Engineer: Burying a carboxylate costs energy unless something replaces the water around it, and this largely helical site mixes many acidic side chains with greasy ones. The target is a DUF4258 domain-containing protein from Eubacteriales, and the binder is a nanobody, numbered sequentially along its chain.

Target sequence: MDPKIVIRRAAENEEYYFDLPHALEEADKDAITVYDVEEVMIKGKINQKNPSKNRYRLRYKDIQIVVELVNCEVNIITVMREDRRDNYGKNL

Starting nanobody: QVQLVETGGGLVQAGGSLRLSCVASGGTFDIYRMGWFRQAPGKERDFVAGIVLRDGTTYYQDSVKGRFTISRDNAKNTVYLQMNSLKPEDTAVYYCKARLGVEGGPILTEDVWGRGTLVTVSS

Analyst: All structures and binding outcomes here are computational estimates, and none has been measured. The starting nanobody has no reliably predicted placement on the target, so its contacts are unknown.

Engineer: Take L to R at position 108, in the binder's CDR3. Does adding a positive charge matter?

Analyst: Predicted binding is essentially unchanged, so the starting design remains the incumbent, the best so far. The placement is still uncertain, and no partner can be assigned to the arginine.

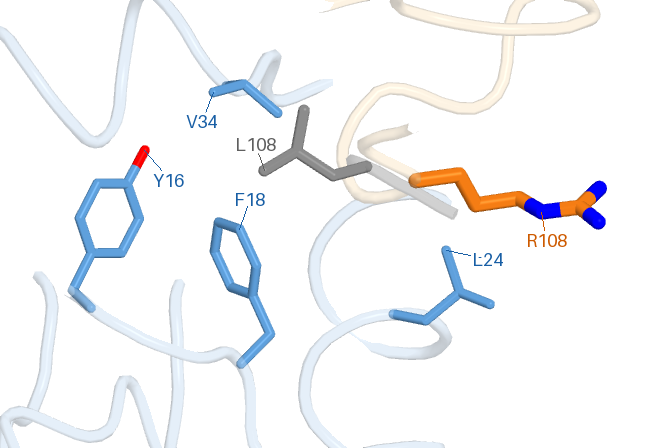
L to R at position 108 near target Y16, F18, L24 and V34, with the old side chain gray, the new one orange and target residues blue. Throughout, dashed lines are the polar contacts of just the one model drawn; the description keeps to bonds found in a majority of the models.

Engineer: What about I to F at position 107, next door in CDR3?

Analyst: The calculation disfavors it. An aromatic ring may be too bulky here, but with neither version docked convincingly, that is a guess.

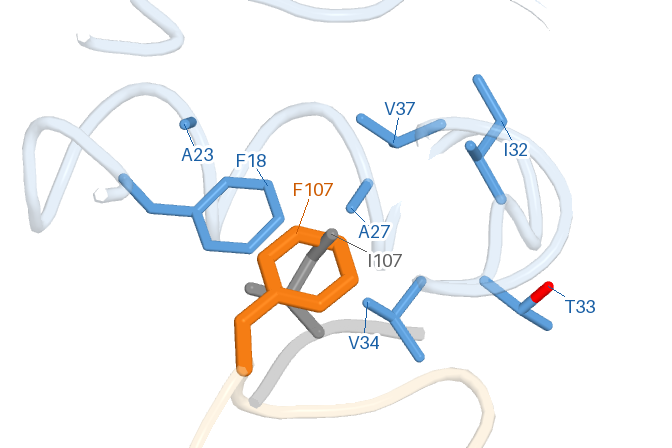
I to F at position 107, with target F18, A23, A27 and V34.

Engineer: And R to H at position 99, also in CDR3?

Analyst: Predicted binding is reduced, again with no dependable placement. Histidine is shorter and mostly neutral, which could matter against so acidic a surface.

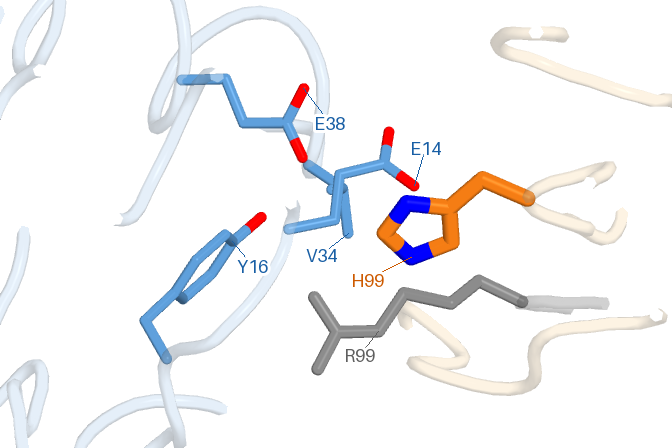
R to H at position 99, with target E14, Y16, V34 and E38.

Engineer: How does G to Q at position 105 fare, in the same loop?

Analyst: The modelled interface improves, and this variant becomes the incumbent. The nanobody now has a credible placement, in which Q105 just grazes target L24. So light a contact explains little; replacing a flexible glycine may instead steady the loop.

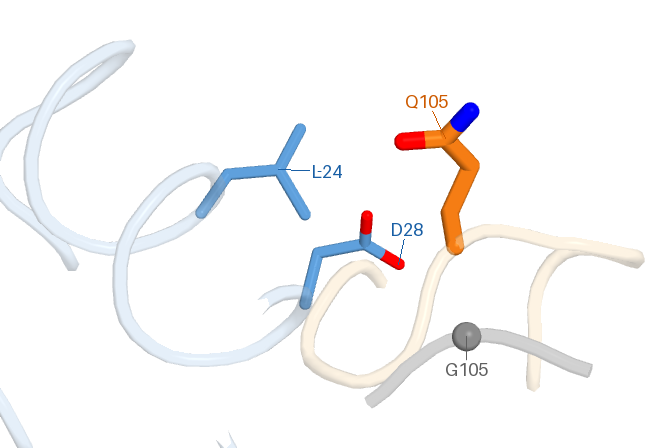
G to Q at position 105, with target L24 and D28.

Engineer: With Q105 in place, binder I107 rests against target F18, A23, L24, A27 and T33. What does I to L at position 107 do?

Analyst: The modelled interaction gets weaker, and the placement becomes unreliable again. Both residues are equally large and similarly greasy, so branching may matter in this version of the loop.

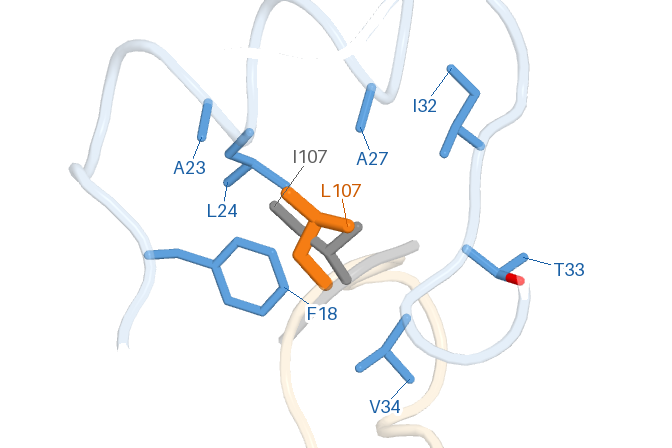
I to L at position 107, with target F18, A23, L24, A27 and T33.

Engineer: In CDR2, binder Y59 lies against target E12 and I42. What happens with Y to S at position 59?

Analyst: The modelled interface deteriorates sharply, leaving no trustworthy docking. Serine is probably too small and polar to cover I42 and the carbon stretch of E12.

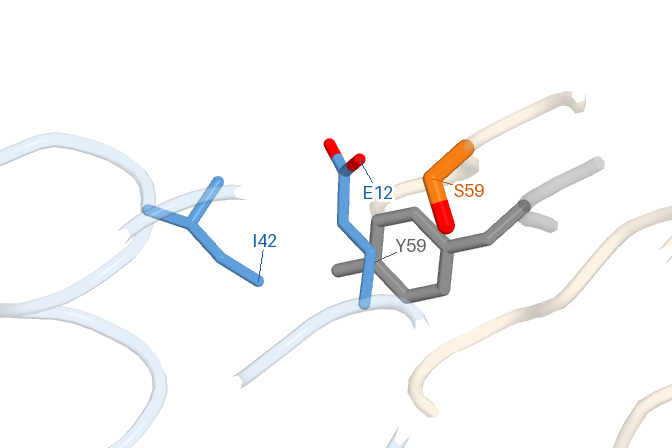
Y to S at position 59, with target E12 and I42.

Engineer: Binder G101, in CDR3, makes no consistent contact with the target. How about G to L at position 101?

Analyst: That swap is predicted to boost binding, and it joins Q105 in the incumbent. L101 brushes target V34 and Y35, while binder V52 loses its packing on Y35. The contacts hardly explain the gain, though removing another glycine could restrict the loop usefully.

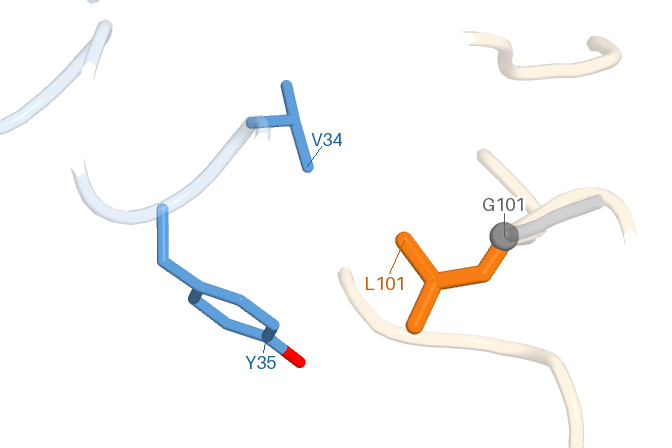
G to L at position 101, with target V34 and Y35.

Engineer: Consider R to K at position 54, Y to I at position 59 and R to Q at position 99 together. In CDR2, R54 leans on target Y35 and Y59 on E12 and I42. R99 lies against target E14 and hydrogen bonds to its backbone.

Analyst: Predicted binding is greatly reduced, and no clear placement survives. Losing the charge at 99 is a plausible cause, but the three swaps cannot be separated here.

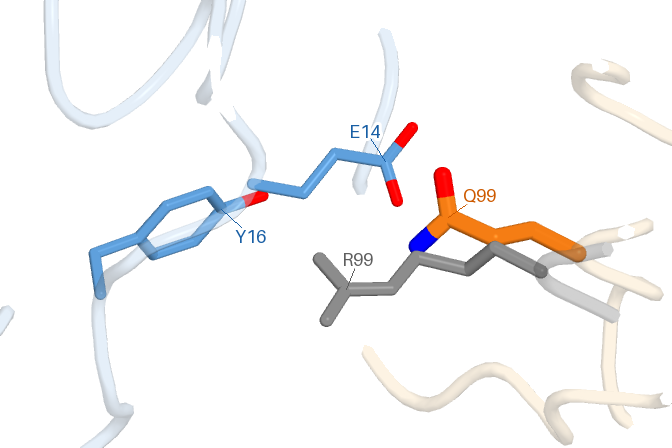
R to Q at position 99, one of three swaps, with target E14 and Y16.

Engineer: What about R to A at position 54 alone, shortening the side chain that meets target Y35?

Analyst: This variant is disfavored by the calculation. A54 hardly reaches Y35, which suggests that arginine's long side chain supplies useful cover for the ring. Its charge may count too.

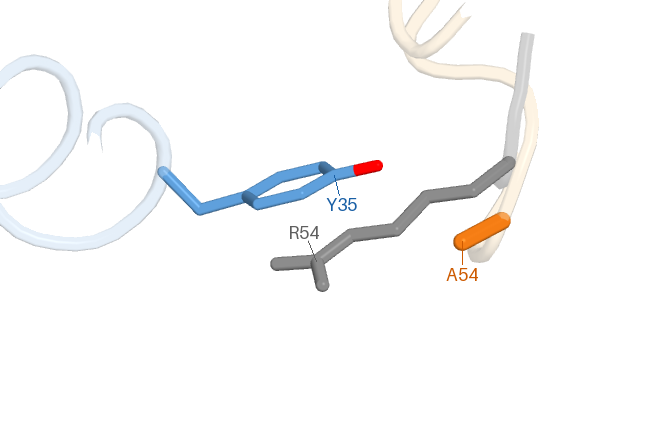
R to A at position 54, with target Y35.

Engineer: And Y to L at position 59, where tyrosine spans target E12 and I42?

Analyst: The modelled interaction gets weaker. L59 keeps I42 but lets go of E12. Binder F37, F47 and V52 gain packing on target N13, E12 and Y35 respectively, while binder D62 loses its salt bridge to target R9 and binder L108 leaves target L24. The whole nanobody seems to shift, perhaps giving up more than it gains.

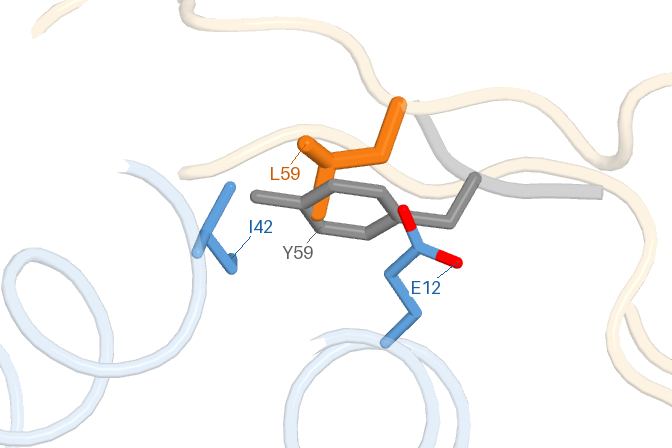
Y to L at position 59, with target E12 and I42.

Engineer: Take R to Q at position 54, R to N at position 99 and P to W at position 106. The arginines meet target Y35 and E14 respectively. P106, in CDR3, sits on target L24, A27 and D28 and shares a backbone hydrogen bond with V34.

Analyst: The modelled interface deteriorates badly, and the docking is no longer reliable. Two positive charges disappear and a large ring replaces a compact one, so any of the three could contribute.

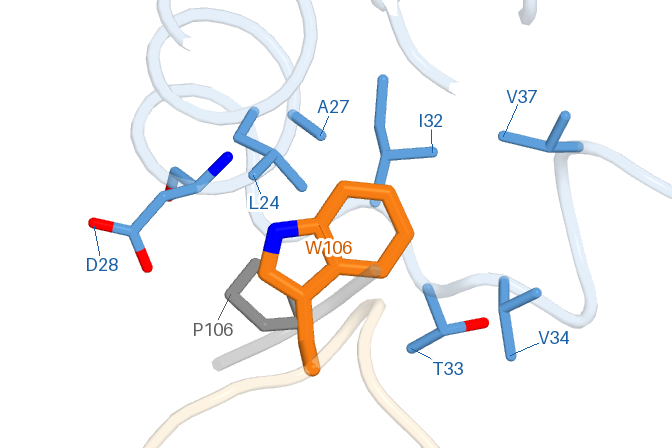
P to W at position 106, one of three swaps, with target L24, A27, D28 and V34.

Engineer: What does R to N at position 99 do by itself, at that contact with target E14?

Analyst: It is predicted to diminish binding severely, with no settled placement. This swap alone is enough for a large loss, although that does not clear its earlier companions. Together with the histidine result, it suggests that position 99 needs arginine's reach, its charge, or both.

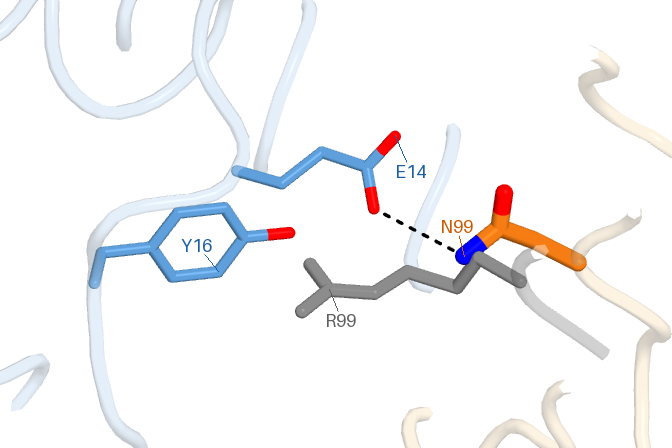
R to N at position 99, with target E14 and Y16.

Engineer: How about Y to V at position 59, again facing target E12 and I42?

Analyst: Predicted binding is reduced. V59 holds E12 but loses I42, while binder F47 picks up E12 and binder V52 picks up Y35. Like leucine, valine apparently cannot span both partners in this background.

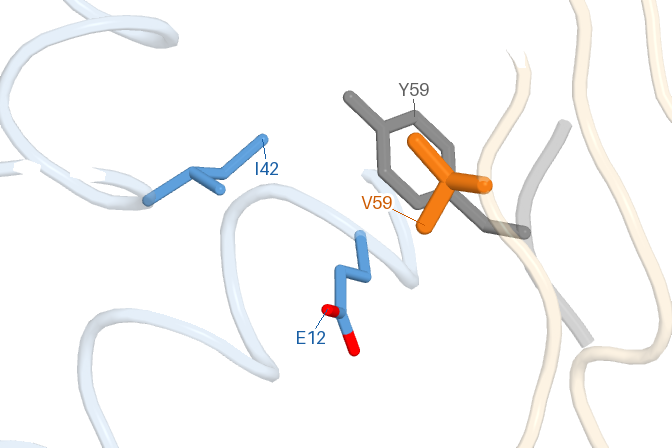
Y to V at position 59, with target E12 and I42.

Engineer: Binder P106 covers target L24, A27 and D28. What comes of P to D at position 106?

Analyst: The calculation strongly disfavors it. The backbone hydrogen bond to target V34 survives, but the proline's packing is gone and D106 sits close to the equally negative D28. Binder L108 also leaves L24, though binder V52 regains Y35. Charge repulsion and lost nonpolar cover are the likely costs.

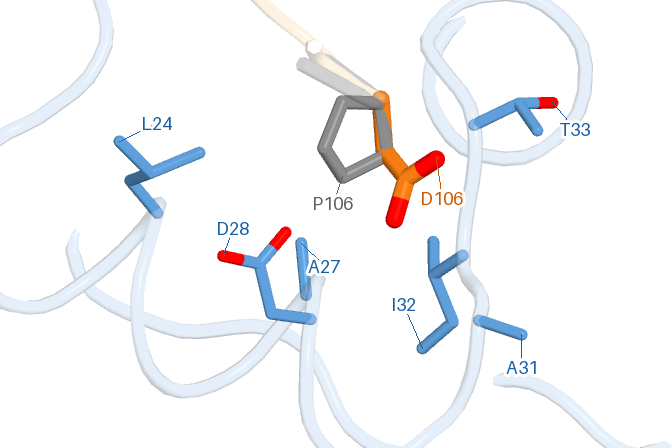
P to D at position 106, with target L24, A27 and D28.

Engineer: Consider V to L at position 52, Y to L at position 59 and I to L at position 107. V52, in CDR2, only skims target Y35. Y59 meets target E12 and I42, and I107 meets F18, A23, L24, A27 and T33.

Analyst: The modelled interaction gets stronger, and all three enter the incumbent. L52 packs against Y35, L59 reaches both E12 and I42, and L107 keeps the old partners except T33. Binder R33 and F47 also settle on E12. On the other hand, binder D55 nears the like-charged target E39, R99 loses its bond to the E14 backbone, and binder L108 leaves target L20 and L24.

The swaps at 59 and 107 each lowered predicted binding alone, the latter before L101 was present, so context evidently matters. L52 may seat the nanobody in a way that suits them, but no variant isolates it.

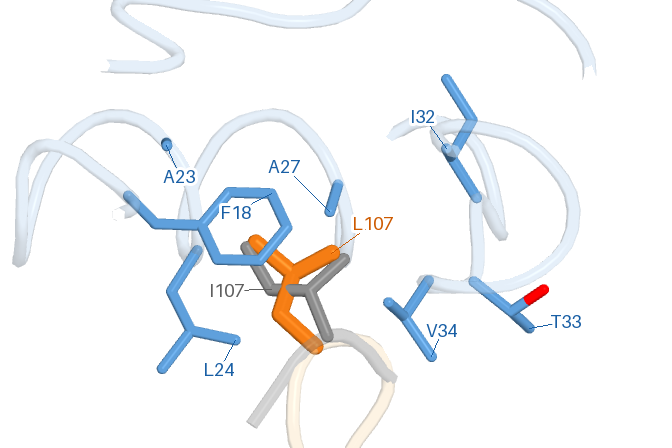
I to L at position 107, one of three swaps, with target F18, A23, L24, A27 and T33.

Engineer: Binder L53, in CDR2, makes only glancing contact with target Y35. What about L to I at position 53?

Analyst: Predicted binding is about the same, so the incumbent keeps L53. The backbone of I53 hydrogen bonds to Y35, and binder R54 gains packing on target E39, but these new contacts bring no evident advantage.

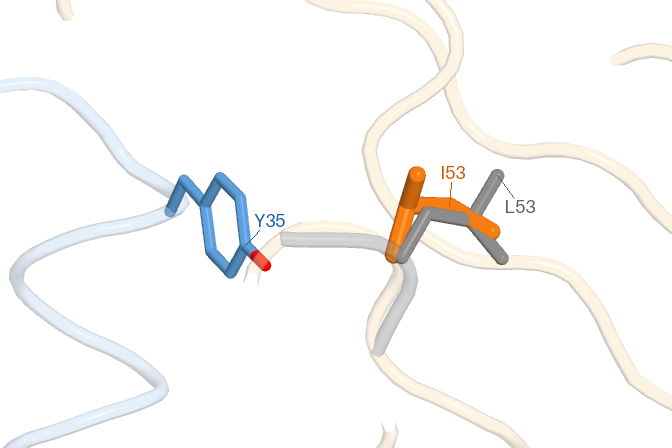
L to I at position 53, with target Y35.

Engineer: Which design comes out best overall?

Analyst: The one carrying L52, L59, L101, Q105 and L107. Its predicted binding is greatly improved over the start, although confidence in the modelled interface is only moderate.

Final nanobody: QVQLVETGGGLVQAGGSLRLSCVASGGTFDIYRMGWFRQAPGKERDFVAGILLRDGTTLYQDSVKGRFTISRDNAKNTVYLQMNSLKPEDTAVYYCKARLLVEGQPLLTEDVWGRGTLVTVSS

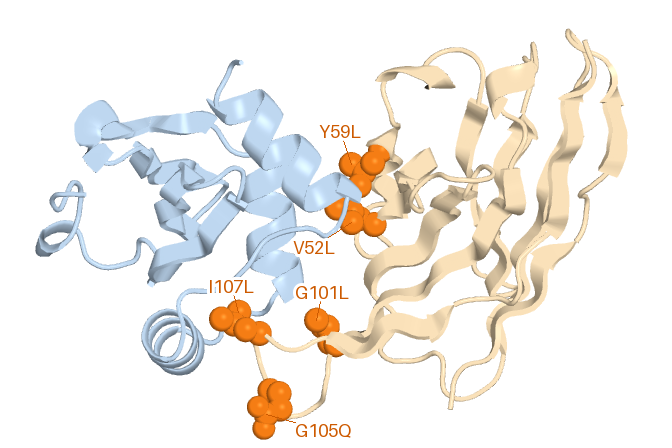
The whole final complex, with the target pale blue, the binder pale orange and side chains that differ from the start as orange spheres.

Engineer: So what does this target want from a binder?

Analyst: The predictions favor positive side chains facing its acids. In the final model, binder R33 and R99 form salt bridges with target E14 and E38, K97 with E14, and R54 with D36 and E39. Variants support keeping arginine at 99 and 54, while R33 and K97 are untested. The reverse pairing appears too, with binder D55 and D62 meeting target K43 and R9.

They also favor fitted nonpolar cover. Binder P106 lies on target L24 and bonds to the V34 backbone, and L107 covers F18, A23, L24 and A27. Binder Y32, L52 and R54 gather around target Y35. Position 59 seems to need a side chain that spans target E12 and I42: tyrosine, or leucine in the right company. Replacing the glycines at 101 and 105 is favored too, possibly through loop shape.

The calculations argue against shortening the arginines at 54 and 99, a small residue at 59, an acid at 106 beside target D28 and, less certainly, an aromatic ring at 107.